# Exploring an antibody interface with a T9SS sorting domain

We begin with an antibody Fv set against a T9SS type A sorting domain-containing protein from Neolewinella agarilytica. Every structure here is a model, and every gain, loss or lack of change is estimated by computation rather than measured.

Target: MIPNPATNQIAIDGTSIGTTIRIMDLQGRILLQRKAGHQREILKLGKLKPGVYIVSMHSPDGTSQTERLIIQ

Starting design: VH: EVQLVESGGVVVQPGGSLRLSCAASGFTVNNYNMSWVRQAPGKGLEWVSLILPGVNITYYADSVKGRFTISRDNSKNSLYLQMSSLRAEDTALYYCASEYEISPDEYTNGLAVWGKGTTVTVSS VL: DIQMTQSPSSLSASVGDRVTITCQASQVIEGYLNWYQQKPGKAPKLLIYDATSLFTGVPSRFSGSGSGTDFTFTISSLQPEDIATYYCQQYGKQPRTFGPGTKVDIK

Co-folded model of the target and the binder:
């Protein structure tokens, strides 16, 4: 997930097709969700305020990952 | 099949402690907002606690803060509520609930999956 | 904490009537509000999320509106199976809070 910290977009590499990508704030509100169609997904962050977020990825095979994202 | 099953509700004395468990099946607990919600007999719903997916960030209702601790065990795909310093007003049916949505093309910020609840009675 | 109020606390209406329930937050929560239905002896069911969005499988006679602090839940044509208690719930600020509920009965 690059860059982190980010300003207006991030790239996520190595995503399986059909992976659900979700961005949540620290209040637990889901703000953005995308289904991956490529091994590299570009997520535009333009509506998200500066702060710390949680990015989760849920693959069709049942695997999942979570990472912190800092938006400046 | 998507399911949440609570257990551990019993009669306890004031000042006592109790741990509630919630076993999830059909989805991974650590991937979704998980909450405890309670309902006292004949009363409305009261949100109790929330744990965020993938991190140990937790939130509590003021009425339970400092006395209750939410946690999860990913190896058992389970959610817990550790309760201490129990009071009569903690008497309620305790629900485990999740923001899990079976149709992942849209998201929801609401509690879509609920267990049947487990009853805690705090009585002398 | 954000206190939620609901009005009325209870109502009785005839089948086919339009039913309106209001919910007020003590602070601005934008559109971060959900509506739940609870029938006696059952767990709640999510009906409306994000103030206005209909949850999957929920009949179109249910709707929600509002933003900020004032929210409305409407049943356009009350059916016998709609006998329940309805709760609003905010998630705009922690801790999350429910309204006190509105009991809906058929005359």

Numbering runs sequentially along each chain. The antibody surrounds the target's loop from Leu26 to Ile30. Heavy-chain Asn33, Tyr59 and Asn109 and light-chain Gln94 and Arg96 hydrogen-bond to its backbone, while light-chain Tyr32 and Tyr91 lie against target Arg29. On the adjoining strands, CDR-H1 reaches target Arg22 and His58, CDR-H2 covers Met24 and Ile54, and CDR-H3 meets Gln33 and Lys35.

We compare each variant with the best design so far.

## 1. Heavy-chain positions 31 and 54

We make Asn31→Phe in CDR-H1 and Gly54→Asn in CDR-H2. Asn31 hydrogen-bonds to target His58 and, through its backbone, to Arg22; Gly54 only grazes target Thr66.

Predicted affinity increases, and both replacements carry forward. Phe31 keeps the backbone bond and rests against target His58 and Ser64, while Asn54 meets Thr66. Broader coverage of the strands may outweigh the lost bond to His58, though we cannot divide the credit.

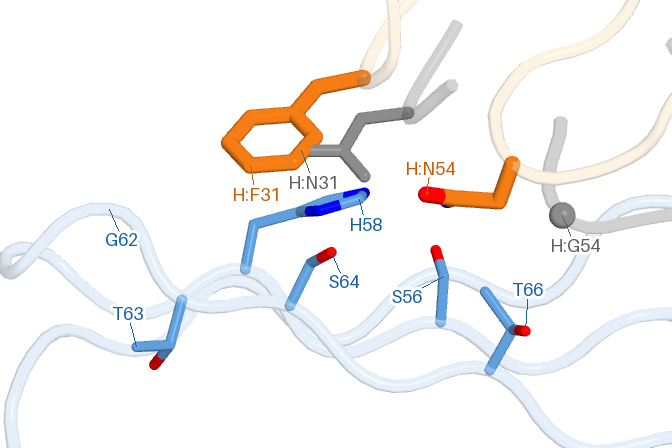
Heavy-chain Asn31→Phe and Gly54→Asn near target His58, Ser64 and Thr66, with old side chains gray, new ones orange and target residues blue. Each close-up shows one of several predicted models, with close polar atoms joined by dashes; a bond that most other predictions lack is treated as absent in the text.

## 2. Heavy-chain positions 53, 54 and 104

Next come Pro53→Leu, Asn54→Gly and, in CDR-H3, Pro104→Asp. Pro53 touches target Met24, Asn54 touches Thr66, and the backbone of Pro104 bonds to Gln33.

This variant ranks better and becomes the best design so far. Leu53 spans target Met24 and Ile30, and Asp104 adds a salt bridge to Lys35. Hydrophobic burial and charge pairing plausibly both contribute. Gly54 largely gives up Thr66, which heavy-chain Val55 now contacts.

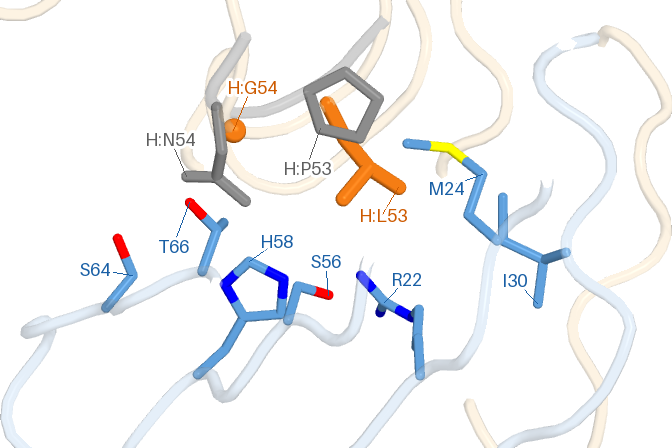
Heavy-chain Pro53→Leu and Asn54→Gly near target Met24, Ile30 and Thr66.

## 3. Heavy-chain positions 31 and 53

Now consider Phe31→Glu with Leu53→Asn. Phe31 currently covers target His58, Gly62 and Ser64, and Leu53 covers Met24 and Ile30.

The predicted effect is negative. Glu31 loses target Gly62 and Ser64; Asn53 bonds to Ser56 but lets go of Ile30. The new hydrogen bond may not repay the lost nonpolar contact.

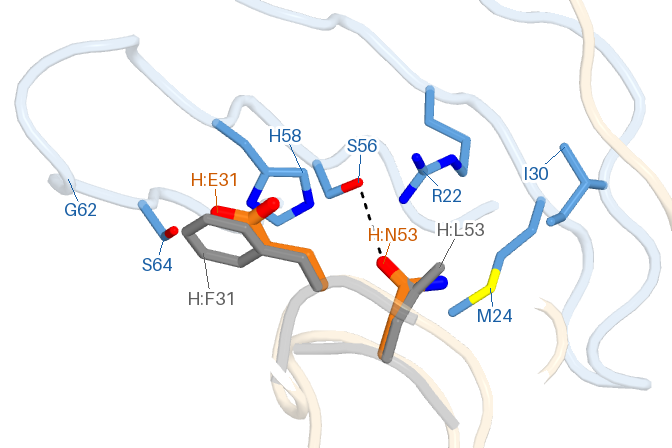
Heavy-chain Phe31→Glu and Leu53→Asn beside target Met24, Ile30, Ser56 and His58.

## 4. Light-chain positions 92 and 93

In CDR-L3 we try Gly92→Asn and Lys93→Tyr. The glycine backbone bonds to target Arg29, while the lysine skims Gln27 and Arg29.

The pair is predicted to be tolerated, without improvement, so it is not kept. Asn92 still bonds to target Arg29 and Tyr93 stays peripheral, which may explain why little changes.

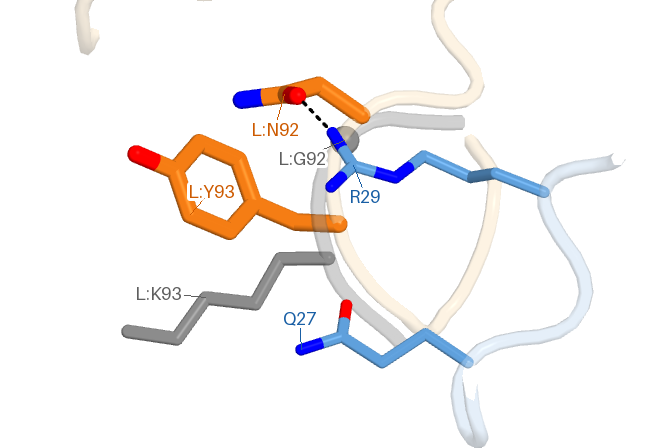
Light-chain Gly92→Asn and Lys93→Tyr near target Gln27 and Arg29.

## 5. Heavy-chain positions 31 and 107

Here two rings grow, with Phe31→Trp and Tyr107→Trp. Phe31 sits at target His58, and Tyr107, in CDR-H3, lies against Arg22 and Ile30.

Predicted affinity decreases. Yet Trp31 spreads across target Thr20, Arg22 and Ser56 through His58, and Trp107 reaches Leu32 and Gln33. These contacts do not explain the decline: touching more surface need not mean fitting better.

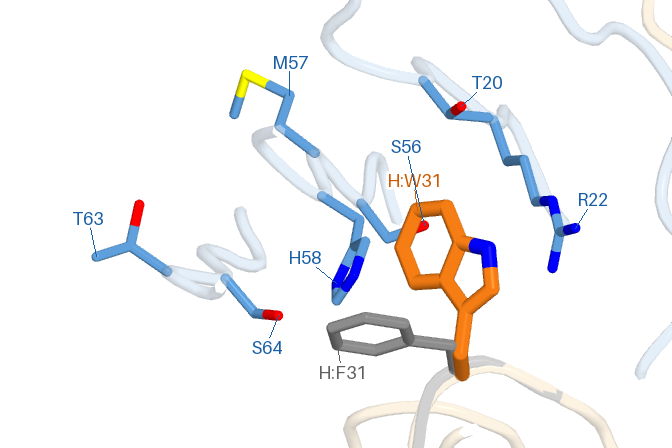
Heavy-chain Phe31→Trp among target Thr20, Arg22, Ser56, Met57 and His58.

## 6. Heavy-chain positions 53 and 57

This variant pairs Leu53→Asn with Ile57→Val. Leu53 bridges target Met24 and Ile30, whereas Ile57 only brushes Leu26 and Ile54.

It ranks worse. Asn53 again trades target Ile30 for a bond to Ser56, and Val57 remains marginal. With Asn53 shared by two lower-ranking variants, we can infer that this spot prefers a hydrophobic side chain.

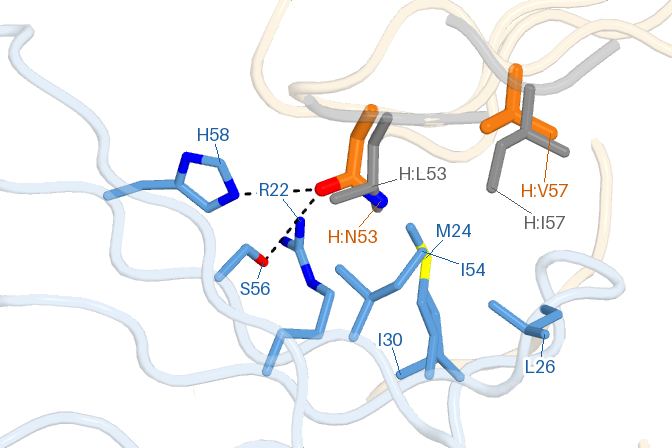
Heavy-chain Leu53→Asn and Ile57→Val near target Met24, Leu26, Ile30 and Ser56.

## 7. Heavy-chain position 31 and light-chain position 92

Take heavy-chain Phe31→Leu with light-chain Gly92→Ala. Phe31 covers target His58, Gly62 and Ser64 and bonds through its backbone to Arg22; the Gly92 backbone bonds to Arg29.

The predicted effect is neutral, and we keep the previous residues. Both backbone bonds survive, and Leu31 still touches target His58. An aromatic ring therefore seems optional here.

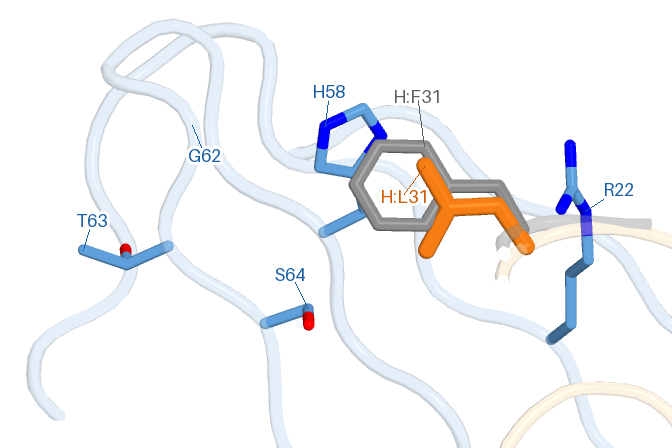
Heavy-chain Phe31→Leu beside target Arg22, His58 and Ser64.

## 8. Heavy-chain positions 52 and 109

We turn to Leu52→Trp and Asn109→Met. Leu52 rests on target Met24 and Gly28, and Asn109 bonds to the backbone of Ile30.

Predicted affinity decreases sharply. Trp52 extends along the target loop to Ile54, which heavy-chain Val55 no longer contacts. Met109 touches target Arg29 and Ile30 without the hydrogen bond. Crowding, an unpartnered backbone group, or both could be responsible.

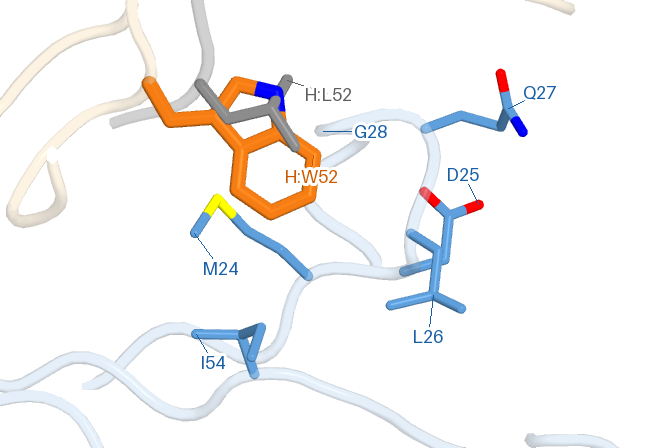
Heavy-chain Leu52→Trp against target Met24, Leu26, Gln27, Gly28 and Ile54.

## 9. Heavy-chain position 108 and light-chain position 55

The replacements are heavy-chain Thr108→Ile and, in CDR-L2, light-chain Phe55→Tyr. Neither original residue consistently touches the target.

The variant ranks about the same and is not adopted. The new side chains also stay clear of the target, presumably leaving them little influence.

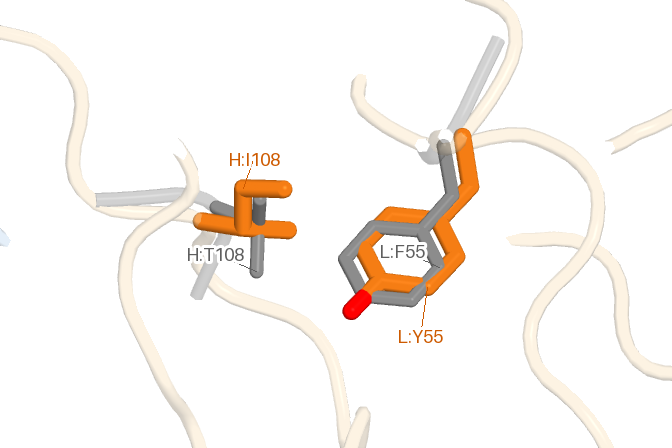
Heavy-chain Thr108→Ile and light-chain Phe55→Tyr, with no target residue near enough to draw.

## 10. Heavy-chain positions 33 and 52, light-chain position 96

Heavy-chain Asn33→Asp and Leu52→Tyr accompany light-chain Arg96→Lys. All three originals converge on target Gly28: Asn33 and Arg96 bond to its backbone, and Leu52 lies against it.

The combination is predicted to be severely damaging. Asp33 and Lys96 both lose their bonds. Tyr52 makes its own to the target loop, but heavy-chain Val55 again loses target Ile54. The site appears to need precisely placed hydrogen-bond donors and limited bulk.

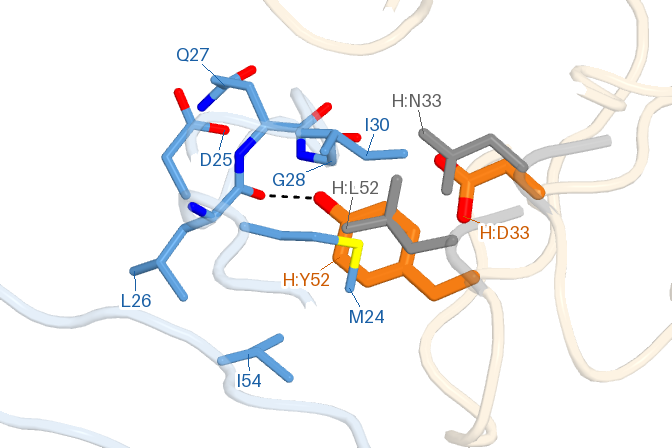
Heavy-chain Leu52→Tyr and Asn33→Asp around target Leu26, Gln27 and Gly28.

## 11. Heavy-chain position 31 and light-chain position 91

Now we have heavy-chain Phe31→His and light-chain Tyr91→Arg. Phe31 leans on target His58, and Tyr91 on Arg29.

Predicted affinity decreases. His31 gains a hydrogen bond to target His58, but Arg91 hardly reaches Arg29, and light-chain Arg96 loses its bond to Gly28. Adding positive charge near two arginines may unsettle this corner.

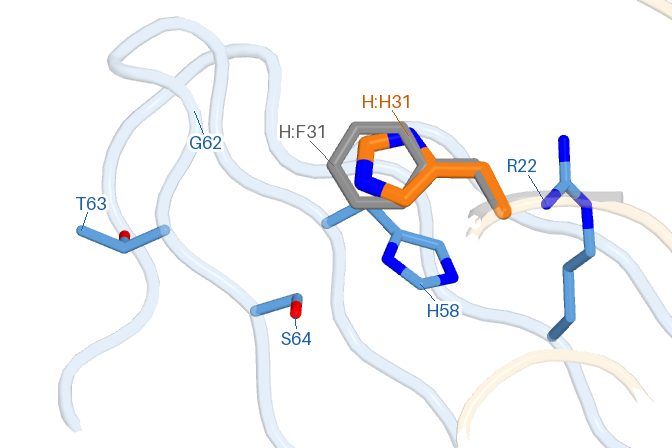
Heavy-chain Phe31→His near target Arg22, His58 and Ser64.

## 12. Heavy-chain positions 104 and 109, light-chain position 94

We combine heavy-chain Asp104→Trp and Asn109→Ile with light-chain Gln94→Asn. Asp104 engages target Gln33 and Lys35, Asn109 bonds to the Ile30 backbone, and Gln94 holds Gln27.

This ranks far worse. Asn94 still bonds to target Gln27, but Trp104 and Ile109 offer only packing where their predecessors made a salt bridge and hydrogen bonds. Those polar losses are the likeliest cause.

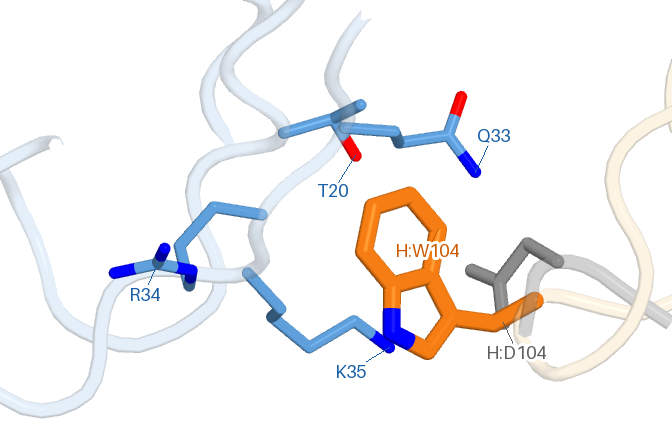
Heavy-chain Asp104→Trp alongside target Thr20, Gln33, Arg34 and Lys35.

## 13. Heavy-chain position 31, light-chain positions 92 and 96

Here heavy-chain Phe31→Asp joins light-chain Gly92→Asp and Arg96→Trp. The originals bond, respectively, to target Arg22, Arg29 and Gly28.

The predicted effect is negative. Asp31 bonds to target His58 and Ser64 but loses Arg22, and Trp96 merely rests on Gly28. Asp92 adds a salt bridge to target Arg29, apparently without offsetting the lost backbone bonds.

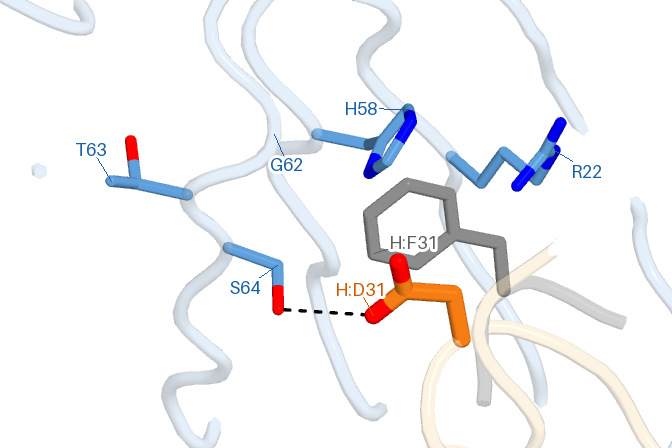
Heavy-chain Phe31→Asp beside target Arg22, His58 and Ser64.

## 14. Heavy-chain positions 55 and 104

Two histidines enter, through Val55→His and Asp104→His. Val55 sits against target Ile54 and Thr66, while Asp104 bonds to Gln33 and pairs with Lys35.

We see a large decrease in predicted affinity. His55 retains only target Ile54, and His104 disengages. Losing the salt bridge may matter, as may a polar ring facing a hydrophobic side chain.

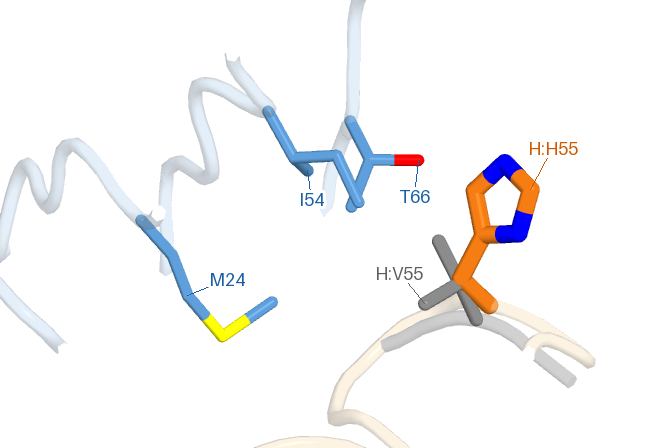
Heavy-chain Val55→His near target Met24, Ile54 and Thr66.

## 15. Heavy-chain positions 54 and 55, light-chain position 93

Next are heavy-chain Gly54→Asp and Val55→Leu, plus light-chain Lys93→Tyr. Val55 contacts target Ile54 and Thr66; Gly54 and Lys93 only graze the surface.

The predicted effect is strongly negative. Leu55 loses target Thr66, Asp54 finds no firm partner, and heavy-chain Leu53 slips off target Ile30. Tyr93 remains peripheral and was tolerated earlier, so suspicion falls on the fit of CDR-H2.

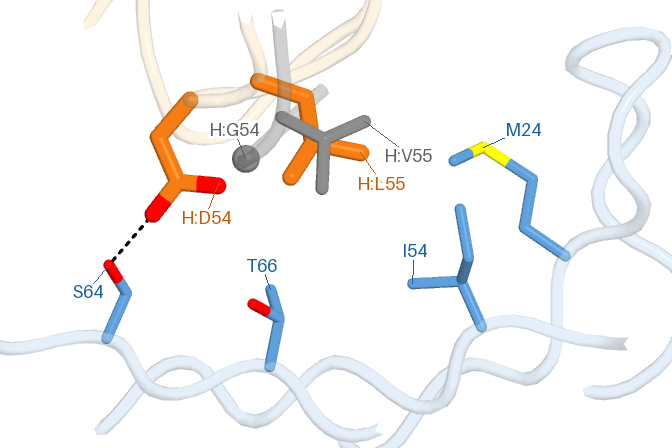
Heavy-chain Val55→Leu and Gly54→Asp near target Ile54, Ser64 and Thr66.

## 16. Heavy-chain positions 53 and 104, light-chain position 96

We try heavy-chain Leu53→Glu and Asp104→Pro with light-chain Arg96→Trp. Leu53 covers target Met24 and Ile30, Asp104 pairs with Lys35, and Arg96 bonds to Gly28.

The set is predicted to be damaging. Glu53 gains a salt bridge to target Arg22 and bonds to Ser56 and His58. However, the Ile30 contact, Lys35 bridge and Gly28 bond all disappear, which probably outweighs those gains.

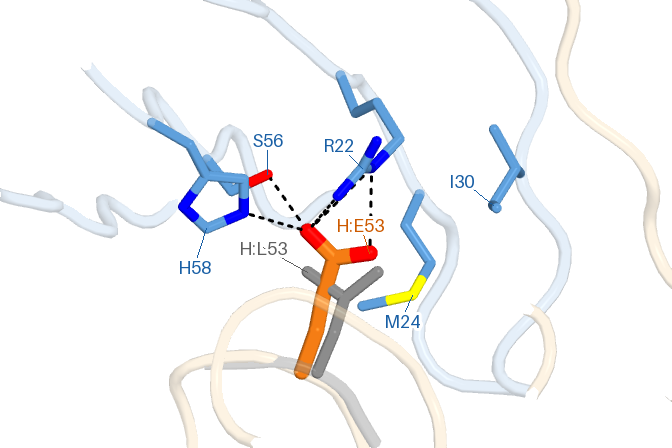
Heavy-chain Leu53→Glu among target Arg22, Met24, Ser56 and His58.

## 17. Heavy-chain position 52 and light-chain position 92

Consider heavy-chain Leu52→Ile with light-chain Gly92→Asp. Leu52 touches target Met24 and Gly28, and the Gly92 backbone bonds to Arg29.

The variant ranks worse. Ile52 keeps the same partners and Asp92 adds a salt bridge to target Arg29, so the contacts leave this result unexplained. Isoleucine's different branching or the cost of desolvating aspartate might contribute.

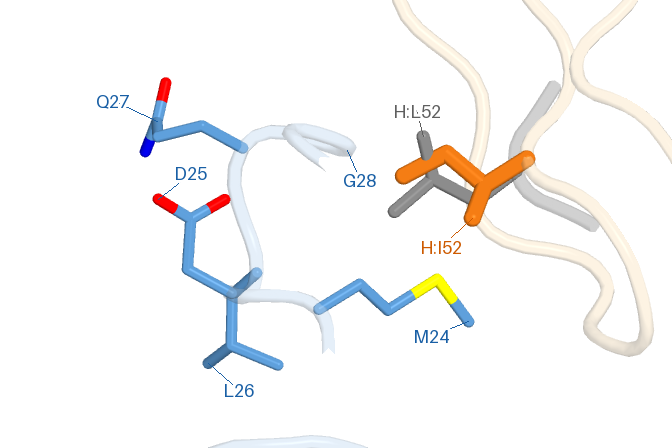
Heavy-chain Leu52→Ile beside target Met24 and Gly28.

## 18. Heavy-chain positions 31 and 59

Now come Phe31→Gln and Tyr59→Ile. Phe31 covers target His58 and bonds to Arg22, and Tyr59, in CDR-H2, bonds to the Leu26 backbone.

Predicted affinity is essentially unchanged, and neither replacement is kept. Gln31 retains only its backbone bond, and Ile59 leaves the target. Heavy-chain Glu101 now engages target Arg22 and Gln33, which may compensate.

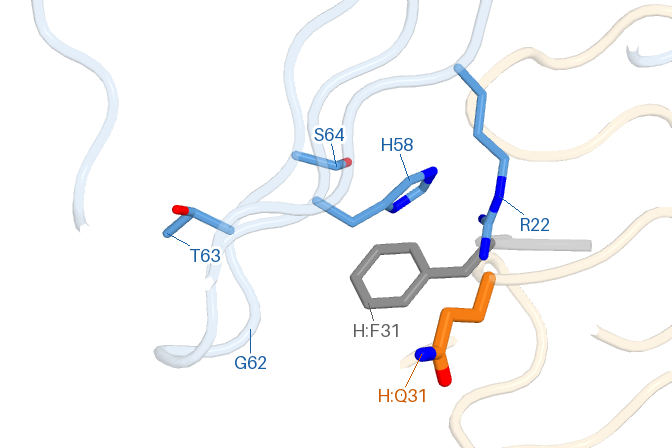
Heavy-chain Phe31→Gln near target Arg22, His58 and Ser64.

## What this target asks of a binder

The best design overall is variant 2, carrying heavy-chain Asn31→Phe, Pro53→Leu and Pro104→Asp with the light chain unchanged. It ranks far better than the start, and its interface is predicted with confidence.

Final design: VH: EVQLVESGGVVVQPGGSLRLSCAASGFTVNFYNMSWVRQAPGKGLEWVSLILLGVNITYYADSVKGRFTISRDNSKNSLYLQMSSLRAEDTALYYCASEYEISDDEYTNGLAVWGKGTTVTVSS VL: DIQMTQSPSSLSASVGDRVTITCQASQVIEGYLNWYQQKPGKAPKLLIYDATSLFTGVPSRFSGSGSGTDFTFTISSLQPEDIATYYCQQYGKQPRTFGPGTKVDIK

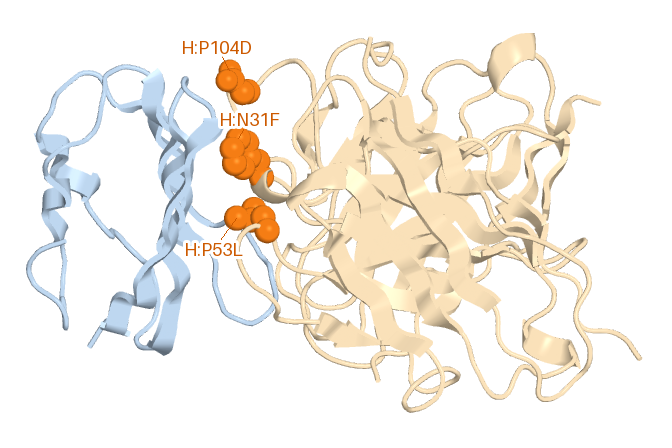
The final complex, with the target pale blue, the antibody pale orange and side chains that differ from the start as orange spheres.

Since the replacements came in groups, preferences at individual positions remain inferences. The predictions favor hydrogen-bond donors aimed at the target loop's backbone: heavy-chain Asn33 and light-chain Arg96 at Gly28, and heavy-chain Asn109 at Ile30. Light-chain Gln94 holds target Gln27, and light-chain Tyr32 and Tyr91 provide aromatic surfaces for Arg29.

Over target Met24, Ile30 and Ile54, they favor modestly sized aliphatic side chains: heavy-chain Leu52, Leu53 and Val55. Opposite target Lys35, they favor the negative charge of heavy-chain Asp104. Heavy-chain position 31 is more flexible. Phenylalanine suits target His58, but variants with leucine or glutamine, which keep the backbone bond to Arg22, rank similarly.

The predictions disfavor large rings at heavy-chain position 52, polar residues at 53, bigger side chains at 55, and giving up the bonds to target Gly28 or Ile30. On this surface, extra packing or a new salt bridge does not reliably raise predicted affinity; the designs that rank best keep the loop anchored and the hydrophobic patch snugly covered.